Researcher: How does a nanobody grip a surface where exposed hydrophobic side chains lie among arginines, lysines and polar groups? That is the problem at this site on the protein component of ribonuclease P from Gammaproteobacteria.

The target sequence is: MSQGKTWPADADQCSEPITASARPQGFPRRLRLLSREDFQRVFDDTRCKSVDENLLVLATPNGRDYPRLGLAISKRNVKTAVGRNRVKRLVRESFRRHRQQLAGLDIVVLSRHATHDSSNPGLLHSLNRHWRRLVKRCANSSSS

The starting nanobody is: EVQLVESGGGLVQAGGSLRLSCVASGITEELYVQAWYRQPPGNERDWVATIANDKTMYADSVKGRFTVSRDNAKNTLYLQMNSLEPEDTATYYCWDLLYKIWGQGTLVTVSS

Predicted structure:
């Protein structure tokens, strides 16, 4: 409650983020890239990227004190719904664990050809490397 | 070396349709994020449509009339343009994010 504004807890458009954040794997709406404009801005103004056989990860500064994440996990790269859900879950969990170092970035994670066959430890290792590279590259591309 | 070559532009009357193609050559892996832009005469280059893996996105001015698609086996990006209007007149460019390259453009002229 900031500044006396009360958020209703009912089914209005603003209740979904609170419900999602109550779970350990919650991905609240404020941490998500939801709109076409948000995705397109990352694509138009990609300031840093990291690529390996598993993932293509793109980022641009967002002017906020928190990061946001969007996902493009394709049916071509990950053929089963269970597999796509696994990848999305691992990406979201790794993102949540690294929120502080990723603050200020809008990030899009895209699946690639090797995503389908990646192990959980392998994908998590790949994500940790991607996050470190993004932070370095985004910092280098922002001139003071 | 990676190259993008657009084709399919031309002169069409208002209400008509065109399909643009953008063939990518010299690539070493699948294409992931590609887009169409257009530059009307005397104006800045404007975003038209993007395909990112399975996700498609469109500028408001073309939504419902244009469809972006991709044939990964042919490394070809398409733009199906229906219900064309004179304000759609522009040079259309394809773009690839991973390689950061543009095609040379294909001119579309829509006459009334």

Modeller: It has to cover the greasy parts while giving partners to any polar groups it buries. Every structure and binding effect here is a computer prediction rather than a measurement. Each candidate is compared with the reference, meaning the best design so far, and residues are numbered sequentially along each chain, without an antibody numbering scheme.

Researcher: Would D54->S, in CDR2, bind the target more weakly than the starting design, or more strongly?

Modeller: More weakly, the prediction says. The binder's aspartate rests against target S74 and hydrogen-bonds to the backbone of target K75. With serine, the model finds no reliable way to seat the nanobody, so there are no new contacts to compare. The shorter, uncharged side chain may be a poorer partner for this basic loop. D54 stays.

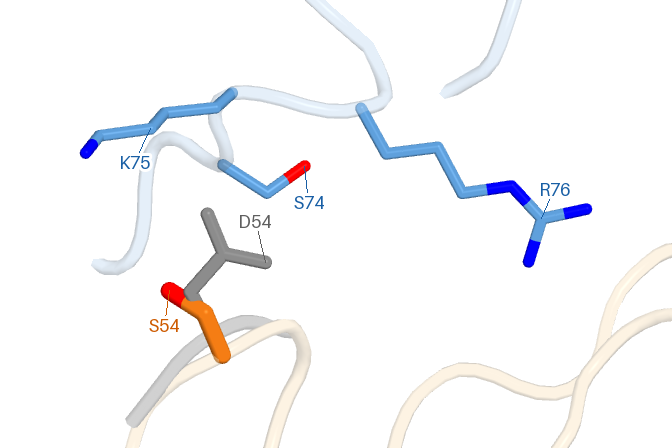
D54->S beside target S74, K75 and R76, with the old side chain in gray, the new one in orange and the target's residues in blue. These views use one predicted model apiece and draw its polar contacts as dashes; only those that persist from model to model count as bonds in the text.

Researcher: What happens to binding if we go with L97->H, in CDR3?

Modeller: Nothing really; predicted binding is roughly unchanged. Leucine lies against target F43 and L58. Histidine keeps both, reaches target T46, and hydrogen-bonds to T46 and the backbone of F43. Those bonds may only repay the cost of taking a polar ring out of water. The reference keeps leucine.

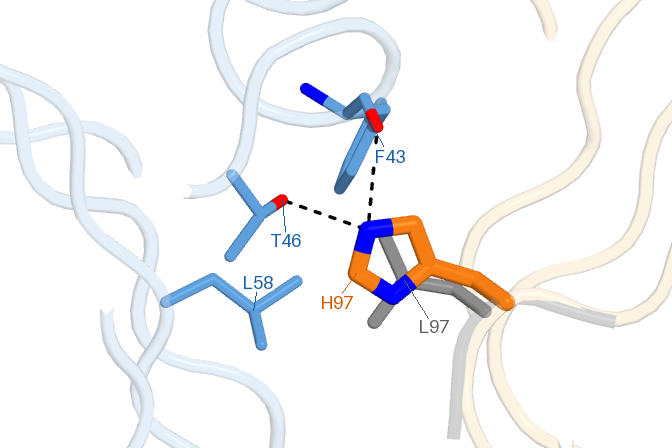
L97->H with target F43, T46 and L58.

Researcher: Is its neighbour L98->I a gain, a loss or neutral for binding?

Modeller: Neutral, as modelled. Leucine makes a backbone hydrogen bond with target K49. Isoleucine, which branches closer to the main chain, loses that bond and touches target L56 instead. It looks like an even trade, and the mutation is not kept.

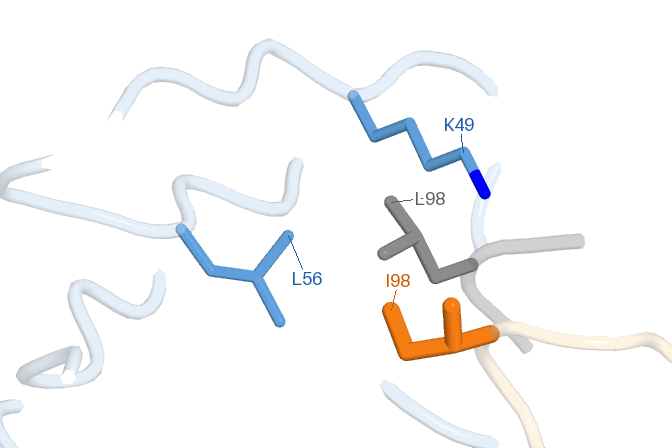
L98->I with target K49 and L56.

Researcher: Does Y32->F, in CDR1, make this a weaker binder?

Modeller: Yes, it is predicted to be weaker. Tyrosine leans on target R112, while the phenylalanine candidate has no dependable bound structure. Only the hydroxyl is removed, which suggests that a polar group matters near that arginine, though the starting contacts show no hydrogen bond from it. Tyrosine remains.

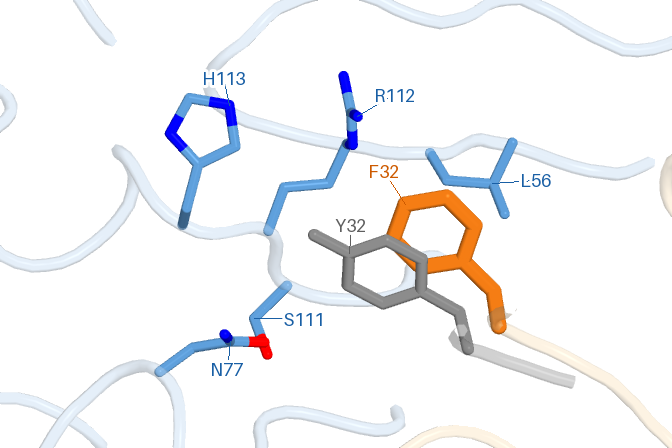
Y32->F among target L56, N77, S111, R112 and H113.

Researcher: Tighter or looser binding after K55->R, in CDR2?

Modeller: Neither, really, by the prediction. Lysine and arginine both lie against target F39. Each offers a hydrocarbon stem with a positive tip, so the aromatic ring probably sees much the same partner. The reference is unchanged.

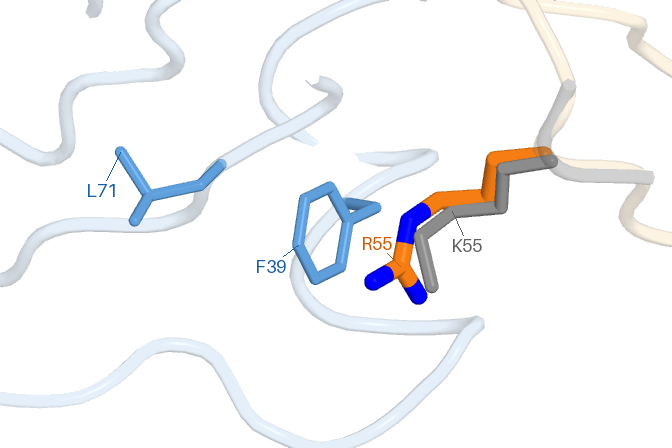
K55->R near target F39 and L71.

Researcher: Does M57->L, also in CDR2, favour or disfavour binding?

Modeller: It favours binding in the model. Methionine sits against R36, F39 and F43 on a target helix, and leucine holds all of these while adding Q40. Its branched, less flexible side chain plausibly fits the helix face better and gives up less freedom on binding. This candidate becomes the reference.

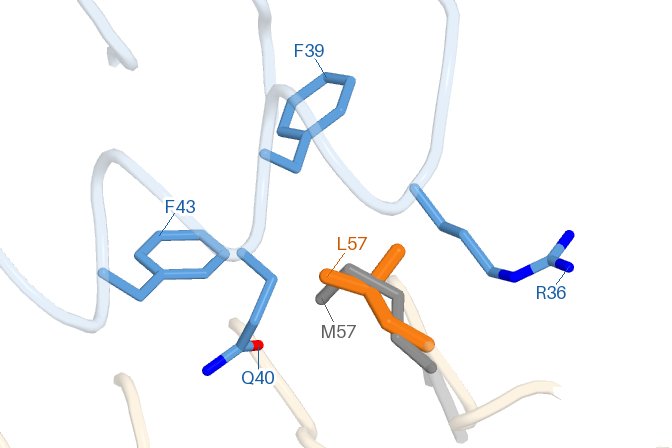
M57->L with target R36, F39, Q40 and F43.

Researcher: Would V33->Y, in CDR1, bind more weakly than this new reference, or more strongly?

Modeller: Far more weakly, by the prediction. Valine touches target F43, and with tyrosine no convincing complex emerges. Binder T50, A52, L57 and L97 also gather around F43, so a large ring probably has no room there. Valine stays.

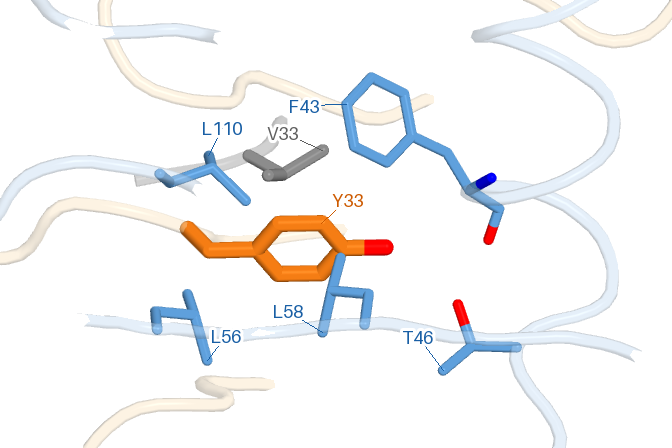
V33->Y among target F43, T46, L56, L58 and L110.

Researcher: What does Y32->R do to binding?

Modeller: Predicted binding gets much weaker. In the current reference, tyrosine contacts target L56 and R112 and also hydrogen-bonds to R112. Arginine leaves the nanobody's placement uncertain. The likely trouble is that a partner for R112 is replaced by a positive charge that repels it. The mutation is dropped.

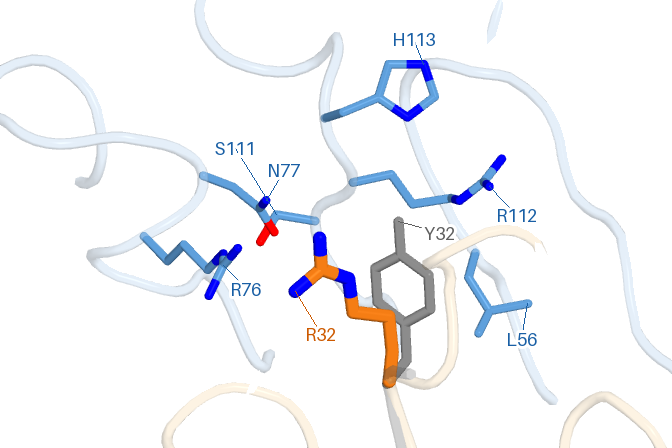
Y32->R with nearby target residues, including L56, R76 and R112.

Researcher: How would you label E29->D, in CDR1: gain, loss or neutral?

Modeller: A predicted gain. Glutamate and aspartate both form a salt bridge with target R112, so the contacts alone don't explain the difference. Aspartate is a methylene shorter and may hold the charge in place with less flexibility to lose. D29 joins L57 in the reference.

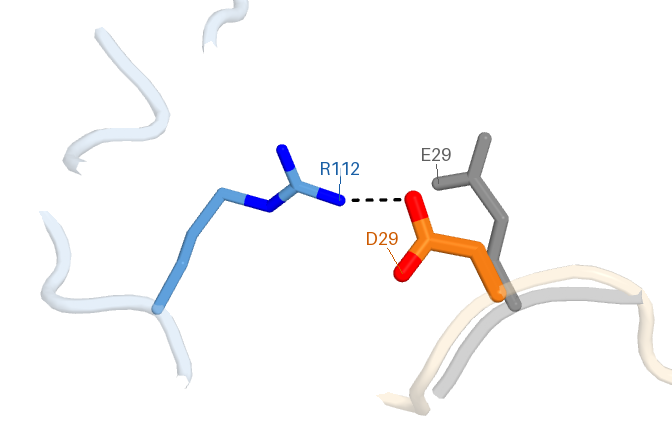
E29->D beside target R112.

Researcher: Does K55->M weaken the binder?

Modeller: No, it is expected to bind more strongly. Methionine lies against target F39, just as lysine does. Elsewhere, binder V33 gains contact with target L110, binder N53 loses its packing against target A72, and binder R70 no longer sits near the like-charged target R76. Since arginine makes no difference at position 55, I infer that an uncharged, hydrophobic side chain suits F39 better, although those other shifts may contribute. M55 is carried forward with D29 and L57.

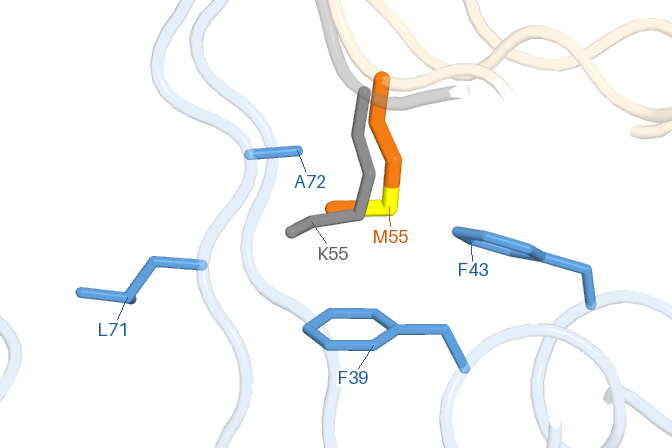
K55->M near target F39, F43, L71 and A72.

Researcher: Is binding tighter or looser with D54->Q?

Modeller: Looser, as computed. Glutamine keeps aspartate's contact with target S74 and its hydrogen bond to the backbone of target K75, and even adds packing against K75, so the contacts don't account for the loss. Both serine and glutamine remove a negative charge beside target K75 and R76, which suggests that the charge matters. Aspartate is retained.

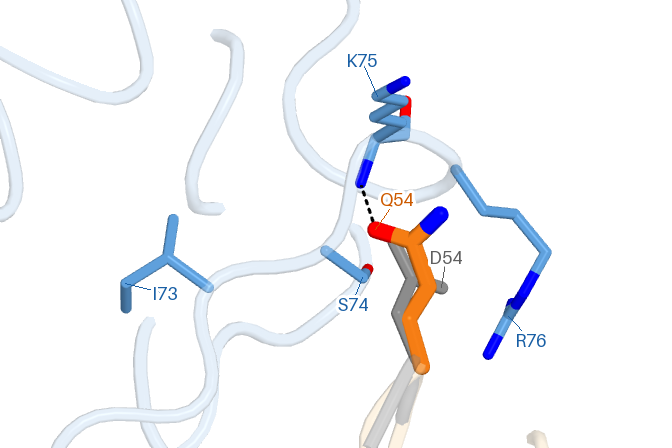
D54->Q alongside target I73, S74, K75 and R76.

Researcher: Would you say Y32->E favours or disfavours binding?

Modeller: It does neither in the prediction. Glutamate still touches target L56 and R112, and a salt bridge to R112 replaces tyrosine's hydrogen bond. Taken with phenylalanine and arginine, this suggests the position needs an oxygen that can accept a hydrogen bond from R112 more than it needs a ring. The reference keeps tyrosine.

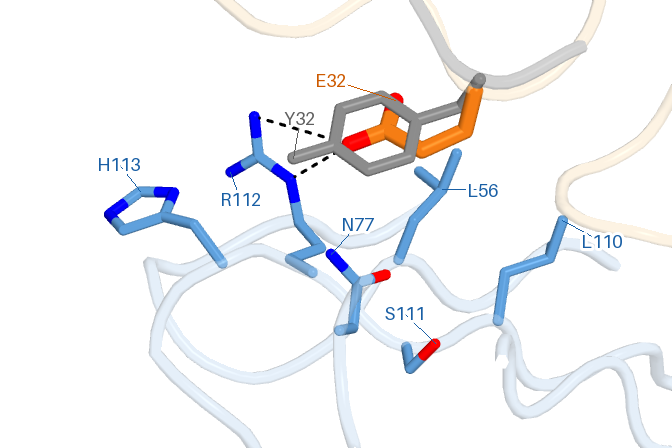
Y32->E with surrounding target residues, including L56, L110 and R112.

Researcher: Would the L57->P candidate be weaker than the reference, or stronger?

Modeller: Much weaker, according to the model. Leucine spans target R36, F39, Q40 and F43, whereas proline reaches only R36. Binder W47 also loses its hydrogen bond to target Q40. Binder Y32 gains a hydrogen bond to the backbone of target H113, and binder K63 a salt bridge with target E37, but these do not compensate. Uncovering the phenylalanines is the likely cost, and proline may also distort the binder's backbone. Leucine stays.

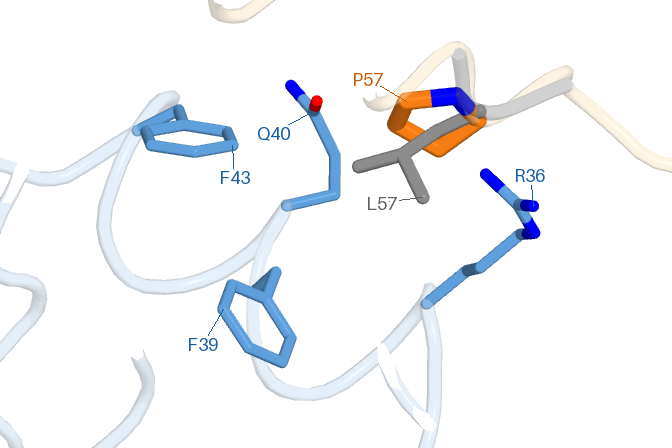
L57->P with target R36, F39, Q40 and F43.

Researcher: And what happens if we go with L31->M, in CDR1?

Modeller: Very little; computed binding is about the same. Neither side chain makes lasting contact with the target. The hydrogen bond from binder Y32 to target R112 drops out without evident cost, a caution against resting too much on that bond alone. The mutation is not adopted.

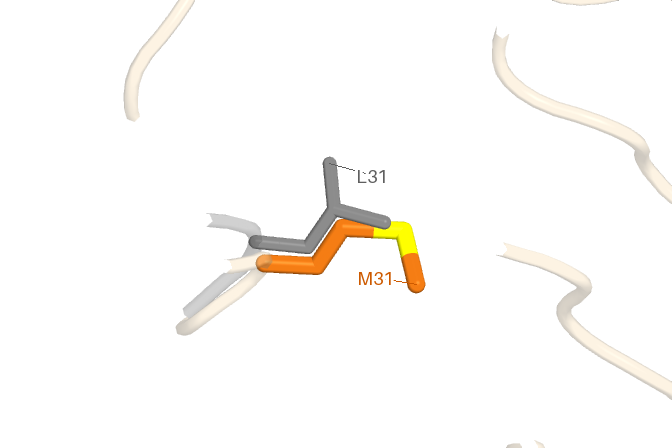
L31->M on the binder, with no target residue close enough to be drawn.

Researcher: Gain, loss or neutral for L98->Y?

Modeller: Neutral, in the prediction. Tyrosine preserves the backbone hydrogen bond with target K49 and adds contact with target L56, while binder V33 loses touch with target L110. Leucine, isoleucine and tyrosine all fare alike, so position 98 seems tolerant of different bulky side chains. Leucine remains.

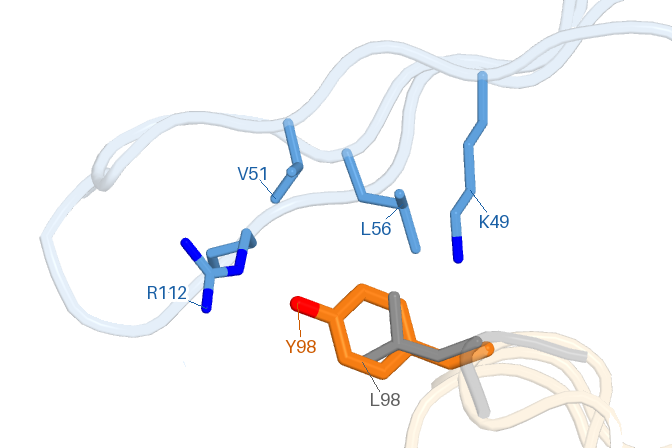
L98->Y near target K49, V51, L56 and R112.

Researcher: Does L57->D make the nanobody a weaker binder?

Modeller: Yes, far weaker, as modelled. Leucine covers target R36, F39, Q40 and F43, and the aspartate candidate gives no trustworthy bound arrangement. An acid might seem a good match for R36, but it would probably have to shed water beside the phenylalanines while covering them poorly. The reference stands.

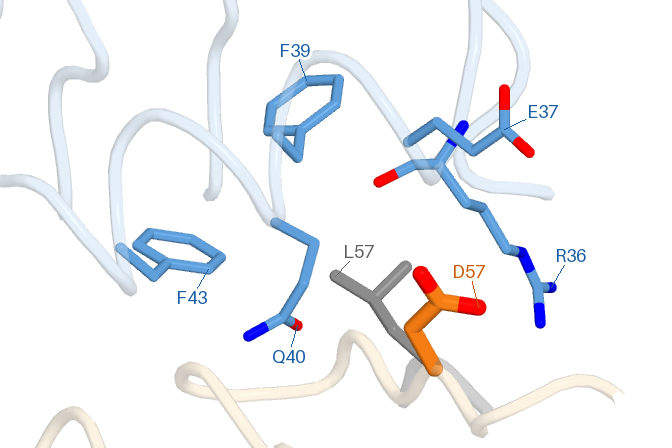
L57->D with target R36, E37, F39, Q40 and F43.

Researcher: Which design is best overall?

Modeller: The one carrying E29->D + K55->M + M57->L. It is predicted to bind far better than the start, and its interface is modelled with confidence, though whether it really binds is unknown.

Its sequence is: EVQLVESGGGLVQAGGSLRLSCVASGITDELYVQAWYRQPPGNERDWVATIANDMTLYADSVKGRFTVSRDNAKNTLYLQMNSLEPEDTATYYCWDLLYKIWGQGTLVTVSS

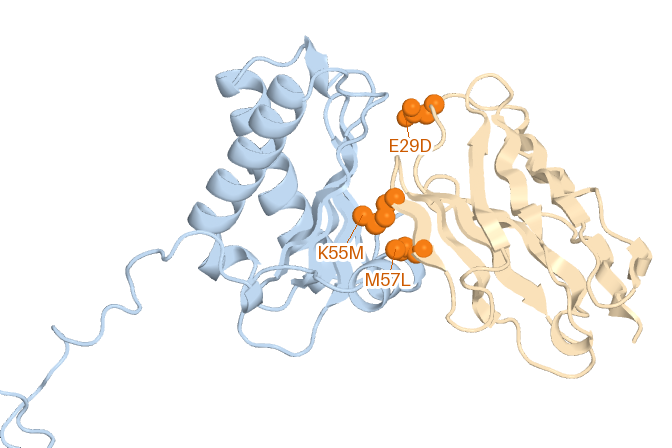
The whole final complex, with the target in pale blue, the binder in pale orange and the side chains that differ from the start as orange spheres.

Researcher: So what does this target want from a binder?

Modeller: The predictions favour well-fitted hydrophobic cover over target F39 and F43: leucine at binder position 57, methionine at 55 and a small side chain such as valine at 33, with A52 and L97 alongside.

Around that patch, they favour partners for the target's basic residues. Near target R112, that means aspartate at binder position 29 and tyrosine or glutamate at 32. Beside target K75 and R76, it means aspartate at binder position 54. The final model also has hydrogen bonds from binder Y37 to target D44, binder W47 and T50 to target Q40, and binder N53 to target A72 and S111, plus a salt bridge from binder E30 to target R76, though no candidate tests these positions.

On the binder, the predictions argue against proline or aspartate at 57, a large ring at 33, arginine or phenylalanine at 32, and giving up the acid at 54. Positions 31, 97 and 98 accept the substitutions tried without benefit, even where new contacts appear.